Minibinder design against an HTH arsR-type domain-containing protein

The target is the HTH arsR-type domain-containing protein from Conexivisphaera calida, possibly a single domain of it.

Target sequence: MVVDRDSLKLLSDPLNMEIVRELVFSERTVGGLAESMNVPSVKIWRRVLRMQRAGLIRQTRTEKVRNLERKYYRAAAAMFVPQQMMDVEPRSGNLRRALAIYSEIQARMLRDLVRTEVPDDAEDLIDRVISIQLRKFVDTFLSEDTADELRRIRELLH

Starting binder sequence: FFFFYFFFFFFSKKMTKKQRLEAPRDAQLAMNIIGLYLLQGGGDDDKEEIEEAIDEVIEAAKELMRSLR

Predicted complex (target, then binder):
Amino acid sequence: MVVDRDSLKLLSDPLNMEIVRELVFSERTVGGLAESMNVPSVKIWRRVLRMQRAGLIRQTRTEKVRNLERKYYRAAAAMFVPQQMMDVEPRSGNLRRALAIYSEIQARMLRDLVRTEVPDDAEDLIDRVISIQLRKFVDTFLSEDTADELRRIRELLH
Amino acid sequence: FFFFYFFFFFFSKKMTKKQRLEAPRDAQLAMNIIGLYLLQGGGDDDKEEIEEAIDEVIEAAKELMRSLR
Repeated sequence: MVVDRDSLKLLSDPLNMEIVRELVFSERTVGGLAESMNVPSVKIWRRVLRMQRAGLIRQTRTEKVRNLERKYYRAAAAMFVPQQMMDVEPRSGNLRRALAIYSEIQARMLRDLVRTEVPDDAEDLIDRVISIQLRKFVDTFLSEDTADELRRIRELLH
Repeated sequence: FFFFYFFFFFFSKKMTKKQRLEAPRDAQLAMNIIGLYLLQGGGDDDKEEIEEAIDEVIEAAKELMRSLR
């Protein structure tokens, strides 16, 4: 699914991204999302409404329980691609080079994360996965290689 | 290719309030700002915002390093 700039900004919010990801894999209610994500339902409800208006999620069905309506939602697509990336080049050669450097930093972090093994016998598997994600972020962005790359990006801005 | 949404891929259903530290959220927002403005920016105001976002990513990484001890 190709998305505009406003929808891209919505997807930049970590909680919005998590809601959309849950709705890629399953049909859920606001209450179900709030419970599974351990987030207050009012925060989920407001974000679901905004993303529905933007077309990132859609209502699939409604269930009646004792005269109450329960609305179910799904993500509108399994993948979202910014419209600007489809038809747009960076405005200058320097910005193109800076974007390439930045994309490699992100790709390197993701490759290292995917290759990290987590023991199956871990007591707090979820906490270990989160700690691994955060440590890979720290290791990537505080490394000397990344510092050099970020310095090069700053130079390319001027 | 631009991957600004993968950093929090493993948000868990059982994630506690402490596990949702403000620094991870700030880091993801700053990373997304960098990518967005590099792709479609190019004005003088955009360049300053990119530099501020780079600083924010680095500061979030430093804060997370201290909290992960």

All structures and changes in binding described here come from computation, not from measurement.

The first variant mutates the starting binder, which is the initial baseline, at three sites: methionine 15 to glutamate, proline 24 to asparagine and glutamine 40 to asparagine. It scores level with the baseline. Position 15 loses the target's Ile130, and the shorter Asn40 gives up hydrogen bonds to the target's Gln84 and Arg91. In exchange, the binder repositions so that Asn24 hydrogen-bonds to the target's Gln133, and its Arg20 forms a salt bridge with the target's Asp127. Gains and losses may cancel, and the baseline stays.

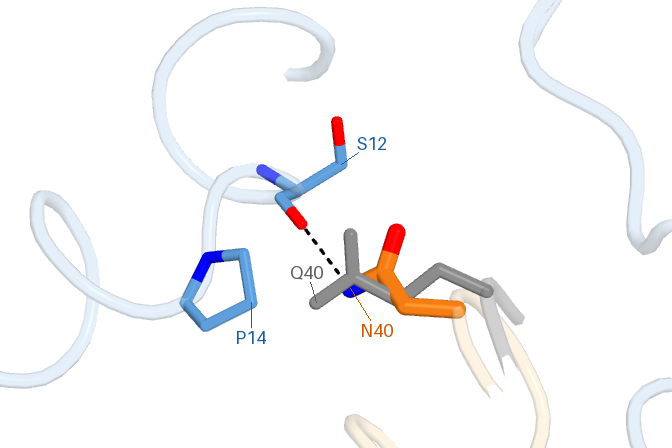
Glutamine 40 to asparagine near the target's Ser12 and Pro14, with the old binder laid onto the new pose, the old side chain gray, the new one orange and target residues blue. In every panel, a dashed line is a polar contact in that particular model; some don't hold up in repeat predictions, and the text doesn't count them.

Next come phenylalanine 8 to asparagine, leucine 38 to tyrosine and isoleucine 50 to threonine. This variant falls far behind in the prediction, and its placement on the target is uncertain. In the baseline, Phe8 has no consistent partner, Leu38 nestles against the target's Ala98, Leu99 and Tyr102, and Ile50 touches its Leu157. Tyrosine may be too bulky for the first patch, or threonine too polar for the second.

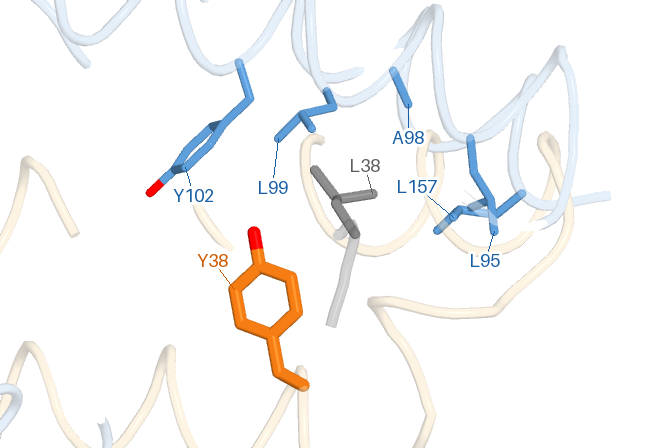
Leucine 38 to tyrosine, laid onto the earlier pose, with the target's Leu95, Ala98, Leu99, Tyr102 and Leu157.

With phenylalanine 2 to glycine, leucine 38 to phenylalanine and leucine 39 to glutamate, predicted affinity decreases. Again no reliable bound structure emerges. Phe2 only grazes the target, but the two leucines, both in the binder's second helix, share the target's Leu99, and Leu39 also reaches its Gln84 and Met85. A rigid ring and a negative charge could each disturb this largely nonpolar contact, though their effects cannot be separated.

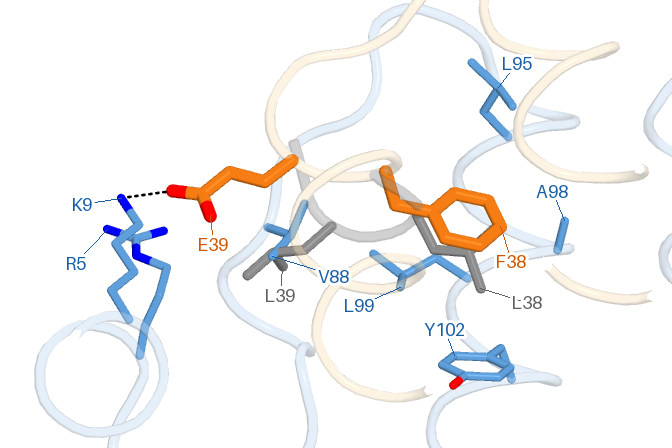
Leucine 38 to phenylalanine and leucine 39 to glutamate, with target residues including Leu95, Ala98, Leu99 and Tyr102.

Tyrosine 5 to lysine, in the first helix, leaves predicted affinity essentially unchanged. The tyrosine lies against the target's Met17, whereas the lysine meets its Ser12 in an altered pose. The binder's Lys18 and Arg20 gain salt bridges to the target's Glu22 and Asp127, but Lys18 also approaches the like-charged target Arg28. The ring appears dispensable, yet the swap brings no benefit and is not kept.

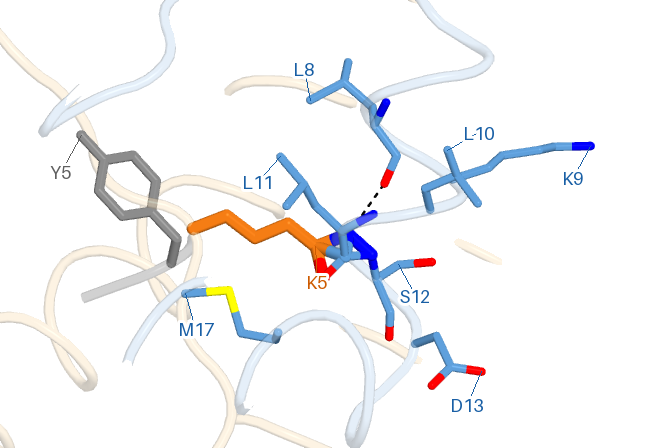
Tyrosine 5 to lysine, with target residues including Ser12 and Met17.

Glycine 35 to glutamate also comes out even in the prediction. Glycine hardly reaches the target's Leu99 and Tyr102, while glutamate can lay its methylene groups against the Tyr102 ring. The binder moves, its Ile58 picking up the target's Phe141 and its Leu29 leaving the target's Pro14. There seems to be room for a side chain here, but filling it is not enough to replace the baseline.

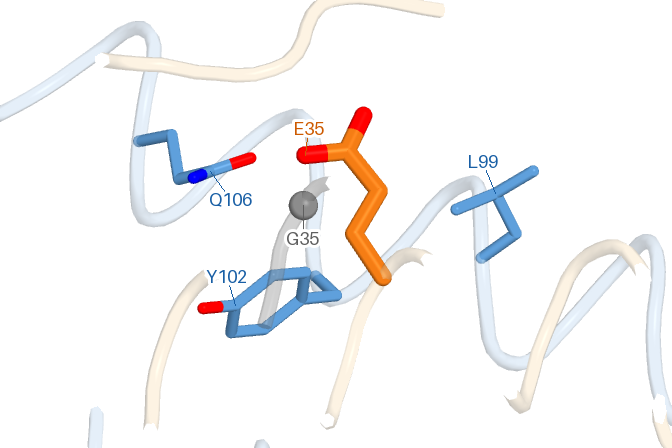
Glycine 35 to glutamate, with the target's Leu99, Tyr102 and Gln106.

A variant combining phenylalanine 3 to asparagine, phenylalanine 10 to aspartate and isoleucine 54 to glutamine is expected to be a much weaker binder. The prediction cannot settle on how it docks. In the baseline, Phe3 touches the target's Leu110, Phe10 its Gln133, and Ile54, in the third helix, its Leu150 and Arg154. All three replacements are polar, so lost hydrophobic burial is a plausible cause.

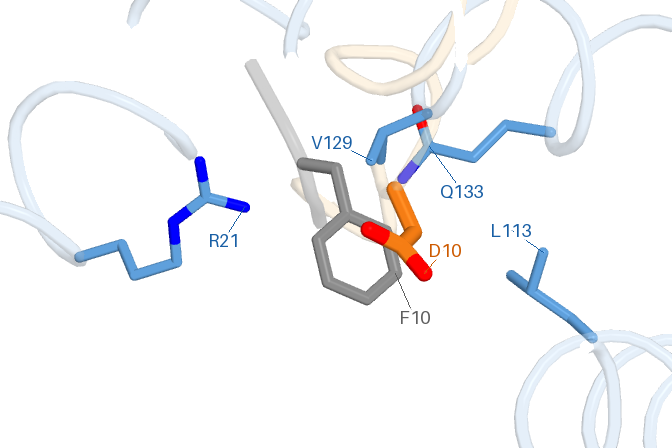
Phenylalanine 10 to aspartate, laid onto the earlier pose, with the target's Arg21, Leu113, Val129 and Gln133.

Phenylalanine 9 to tryptophan, proline 24 to tryptophan and alanine 61 to serine together score below the baseline. In a rearranged complex, Trp24 spreads across the target's Ala78, Ile130, Gln133 and Leu134, where proline meets only Leu134. However, position 9 loses the target's Arg21, and position 61 keeps the target's Leu142 but loses its Phe137. A hydroxyl may be unwelcome on that nonpolar surface, and the broader contact at 24 does not rescue the combination.

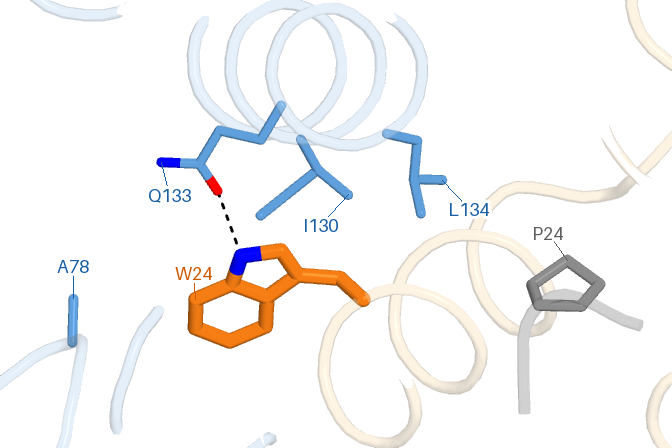
Proline 24 to tryptophan, with the old binder laid onto the new pose, beside the target's Ala78, Ile130, Gln133 and Leu134.

The next variant carries phenylalanine 1 to methionine, phenylalanine 8 to tyrosine and phenylalanine 10 to asparagine, and it ties with the baseline by the score. None of the new residues holds a lasting contact. The binder's Phe3 and Phe9 also come away from the target, while its Arg20 and Leu21 engage the target's Asp127 and Ile130. Much of the aromatic first helix therefore looks replaceable as a binding surface. The baseline remains.

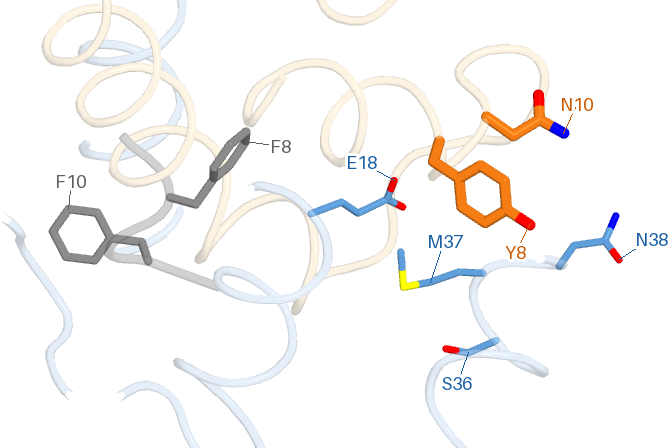
Phenylalanine 8 to tyrosine and phenylalanine 10 to asparagine, with the old binder laid onto the new pose, and the target's Glu18, Ser36, Met37 and Asn38.

Phenylalanine 4 to leucine, phenylalanine 7 to leucine and arginine 20 to isoleucine give a variant that is inferior by the score. Position 4 is marginal with either residue, but Leu7 fails to maintain the contacts of Phe7 with the target's Met109 and Phe137. Position 20 has no regular partner before or after, although isoleucine rules out the salt bridge to the target's Asp127 that accompanies several other repositionings. Either loss could matter.

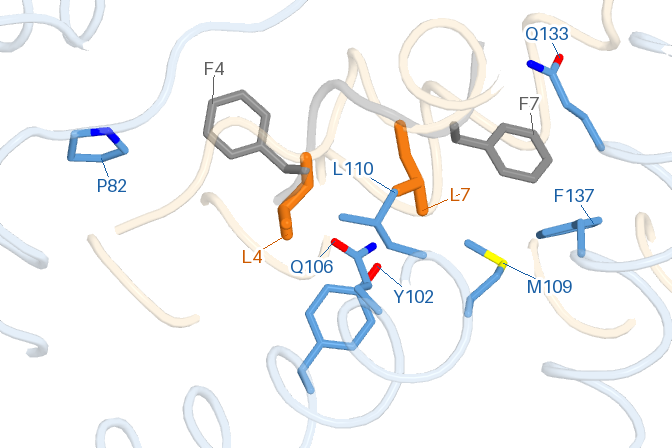
Phenylalanine 7 to leucine and phenylalanine 4 to leucine, with target residues including Gln106, Met109 and Phe137.

Methionine 31 to isoleucine, alone, comes out behind in the prediction. Both residues touch the target's Phe137 and Phe141 and share a backbone hydrogen bond with its Tyr102, so the local contacts do not explain the drop. Farther away, the binder's Phe9 and Leu29 lose their partners. Flexible, unbranched methionine may fit among the target's rings better than isoleucine, which branches close to the backbone.

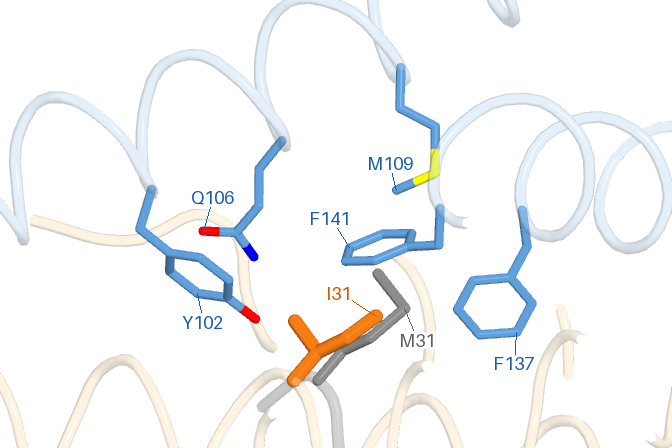
Methionine 31 to isoleucine, with the target's Tyr102, Gln106, Met109, Phe137 and Phe141.

With arginine 25 to tyrosine, glycine 35 to glutamate and leucine 39 to lysine, predicted affinity increases. The arginine scarcely touches the target, but in the adjusted pose the tyrosine rests against the target's Phe25 and hydrogen-bonds to the backbone of its Ala78. Glu35 meets the target's Tyr102, and Lys39 retains only its Leu99. The binder's Lys18 and Arg20 also pair with the target's Glu22 and Asp127. Since Glu35 is neutral by itself, the gain probably needs one or both of the other mutations. All three enter the new baseline.

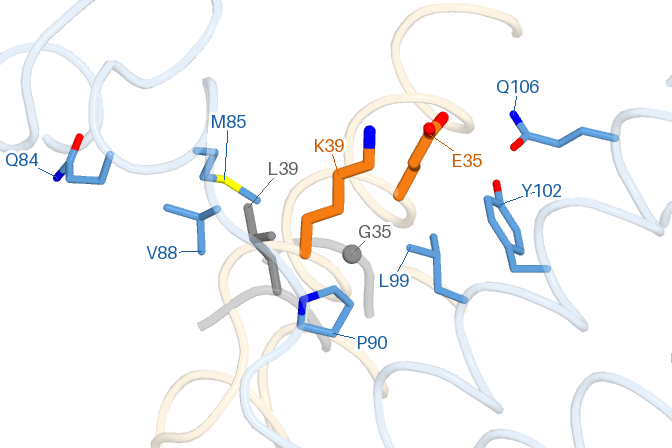
Leucine 39 to lysine and glycine 35 to glutamate, with target residues including Gln84, Met85, Leu99 and Tyr102.

From this baseline, tyrosine 5 to methionine, methionine 31 to tyrosine and glutamate 35 to methionine score far lower. Position 5 has little contact to lose, and Met35 adds the target's Leu99. Tyr31 reaches the target's Gln106 but loses its Phe137 and the backbone hydrogen bond with its Tyr102. The binder's Glu51 also parts from the target's Arg154. Position 31 is the natural suspect, given its sensitivity to isoleucine, but it is not isolated here.

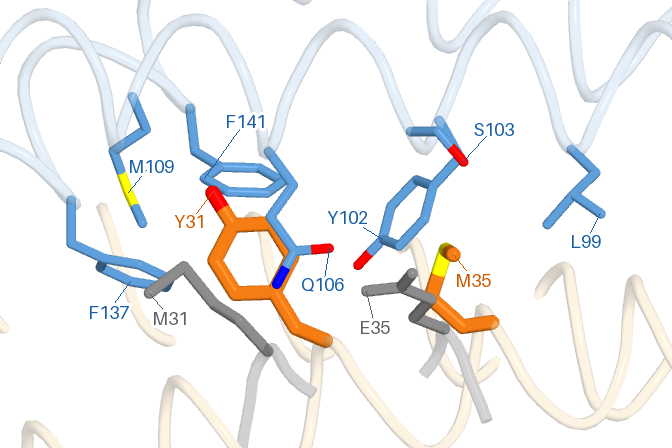
Methionine 31 to tyrosine and glutamate 35 to methionine, with target residues including Leu99, Tyr102, Gln106 and Phe137.

Proline 24 to leucine comes out ahead in the prediction. Leucine keeps proline's contacts with the target's Ile130 and Leu134 and adds its Gln133. Nearby, the binder's Lys17, Arg20 and Leu21 gain contacts, although its Tyr25 loses the two just described. A medium-sized aliphatic side chain probably suits this patch, and removing proline may also steady the second helix. Asparagine and tryptophan bring no gain here, but appear only in combinations. Leu24 is carried forward.

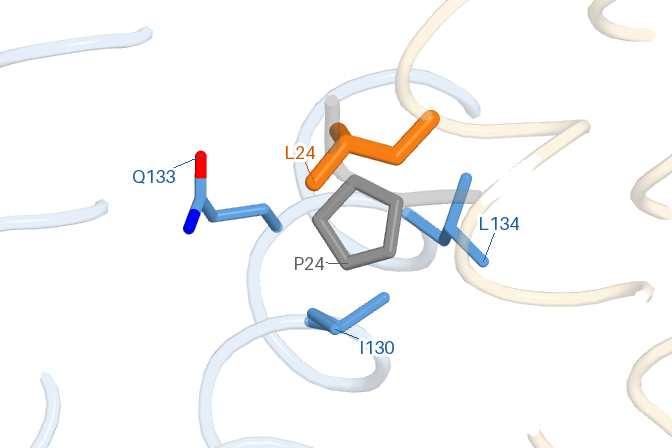
Proline 24 to leucine, with the target's Ile130, Gln133 and Leu134.

Arginine 20 to lysine, leucine 21 to glutamate and leucine 36 to tyrosine produce no appreciable change in predicted affinity. Lysine reproduces arginine's salt bridge to the target's Asp127 and hydrogen bond to its Ser131, suggesting that either positive residue serves. Glu21 still touches the target's Phe25 and Ile130, and Tyr36 gains its Leu8. These mutations are tolerated together but not adopted.

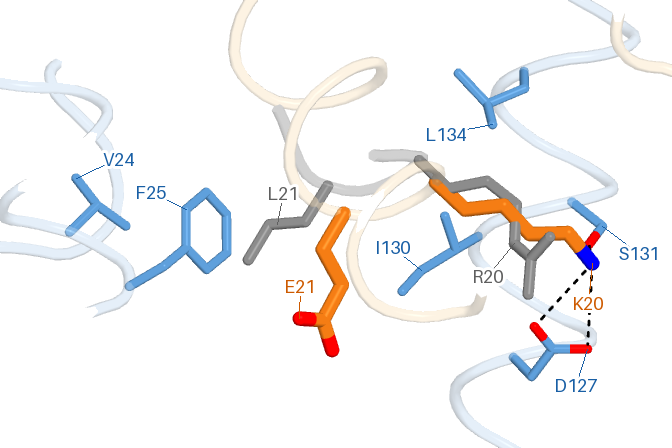
Arginine 20 to lysine and leucine 21 to glutamate, with target residues including Phe25, Asp127, Ile130 and Ser131.

Isoleucine 54 to glutamate sharply decreases predicted affinity and leaves no dependable model of the complex. Isoleucine sits against the target's Leu150 and Arg154. Although the arginine might seem to invite an acid, the binder's Glu51 and Asp55 already flank this site, and burying a charge beside Leu150 is likely to be costly. Together with the earlier glutamine variant, this points to a need for a hydrophobic side chain.

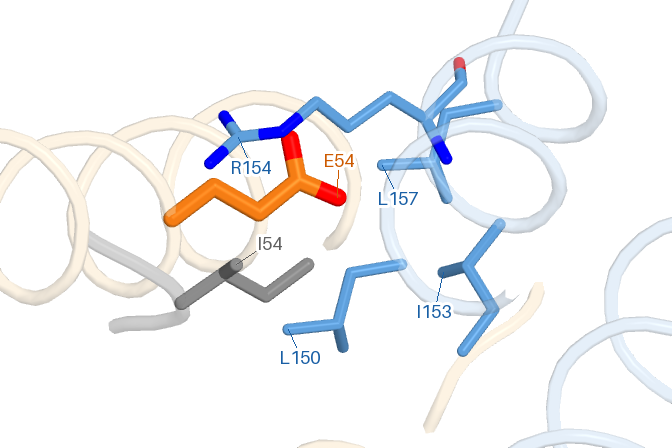
Isoleucine 54 to glutamate, laid onto the earlier pose, with the target's Leu150, Ile153, Arg154 and Leu157.

A variant with isoleucine 34 to valine, alanine 60 to glutamine and methionine 65 to lysine is expected to be a stronger binder. Each position keeps its target partners: Tyr102 for 34, Phe137 for 60, and Val138 and Leu142 for 65. The binder's Ile58 gains the target's Phe141, while its Ala23 loses the target's Leu134. These small differences do not clearly account for the gain, though glutamine and lysine can offer a nonpolar stem while their tips face water. All three join the baseline.

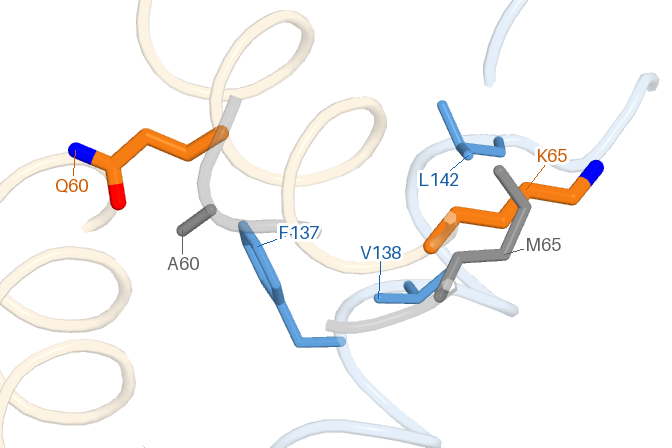
Methionine 65 to lysine and alanine 60 to glutamine, with the target's Phe137, Val138 and Leu142.

Tyrosine 25 to arginine, alanine 27 to phenylalanine and glutamate 35 to glycine put the binder behind in the prediction. The baseline's Tyr25 now lies against the target's Met17, Ala78 and Phe80, and arginine gives up nearly all of this. Gly35 loosens contact with the target's Tyr102. Phe27 reaches the target's Phe137 and Phe141, but the binder moves and its Val57, Gln60 and Ala61 all lose Phe137. The added ring may crowd out the third helix.

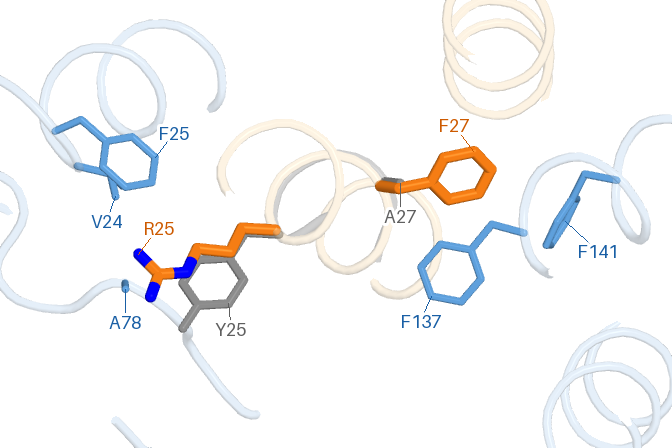
Tyrosine 25 to arginine and alanine 27 to phenylalanine, with the old binder laid onto the new pose, and target residues including Ala78, Phe137 and Phe141.

Alanine 27 to isoleucine, isoleucine 50 to threonine and alanine 61 to isoleucine score below the baseline. Ile27 and Thr50 keep the target's Phe137 and Leu157, respectively, and Ile61 adds its Val138 and Phe141. Yet the binder's Val57 and Gln60 again lose Phe137, and its Met31 loses the target's Met109. Enlarging the alanines may displace useful neighbors, though the more polar threonine could also contribute.

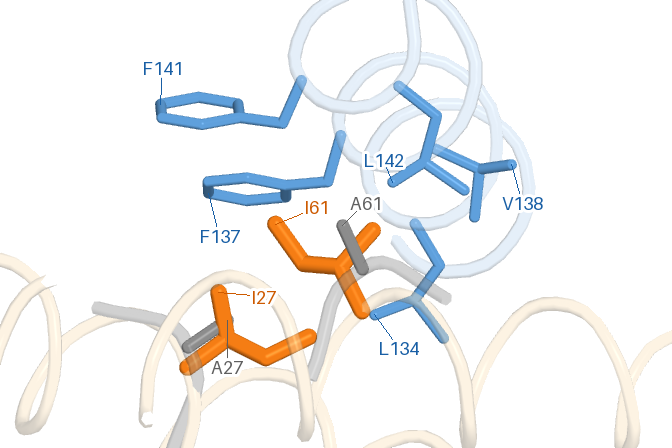
Alanine 61 to isoleucine and alanine 27 to isoleucine, with the target's Leu134, Phe137, Val138, Phe141 and Leu142.

The best design overall carries Leu24, Tyr25, Val34, Glu35, Lys39, Gln60 and Lys65. It scores far above the starting binder, and its interface is modelled with confidence.

Final binder sequence: FFFFYFFFFFFSKKMTKKQRLEALYDAQLAMNIVELYLKQGGGDDDKEEIEEAIDEVIEQAKELKRSLR

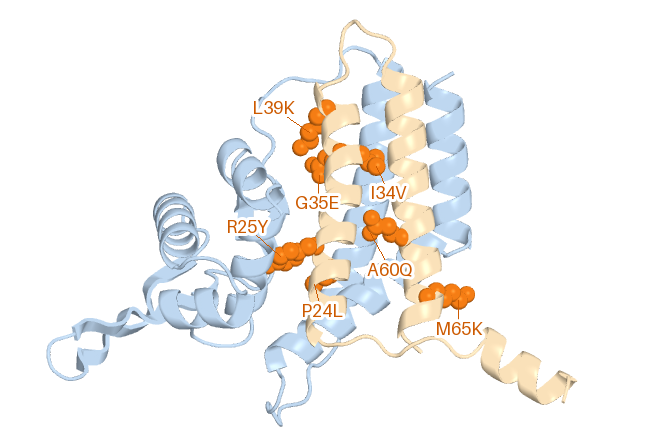
The final complex, with the target pale blue, the binder pale orange and side chains that differ from the start as orange spheres.

The predictions favor an interface carried by the binder's second and third helices, with the first helix dropping out of contact. The clearest preferences, each resting on a single mutation, are leucine at 24 for the target's Ile130 and Leu134, methionine at 31 for its Phe137 and Phe141, and a hydrophobic residue such as isoleucine at 54 for its Leu150. Evidence from combinations supports tyrosine at 25, leucine at 38, isoleucine at 50, and small alanines at 27 and 61 around the target's Phe137.

At the edges, the favored models pair arginine or lysine at 20 with the target's Asp127, and acids at 51 and 55 with its Arg154, while accommodating long polar side chains at 35, 39, 60 and 65. The predictions argue against a polar or charged residue at 54 and isoleucine at 31. Less firmly, they disfavor aromatic rings at 31 or 38 and extra bulk at 27 or 61, even when that bulk adds contacts of its own.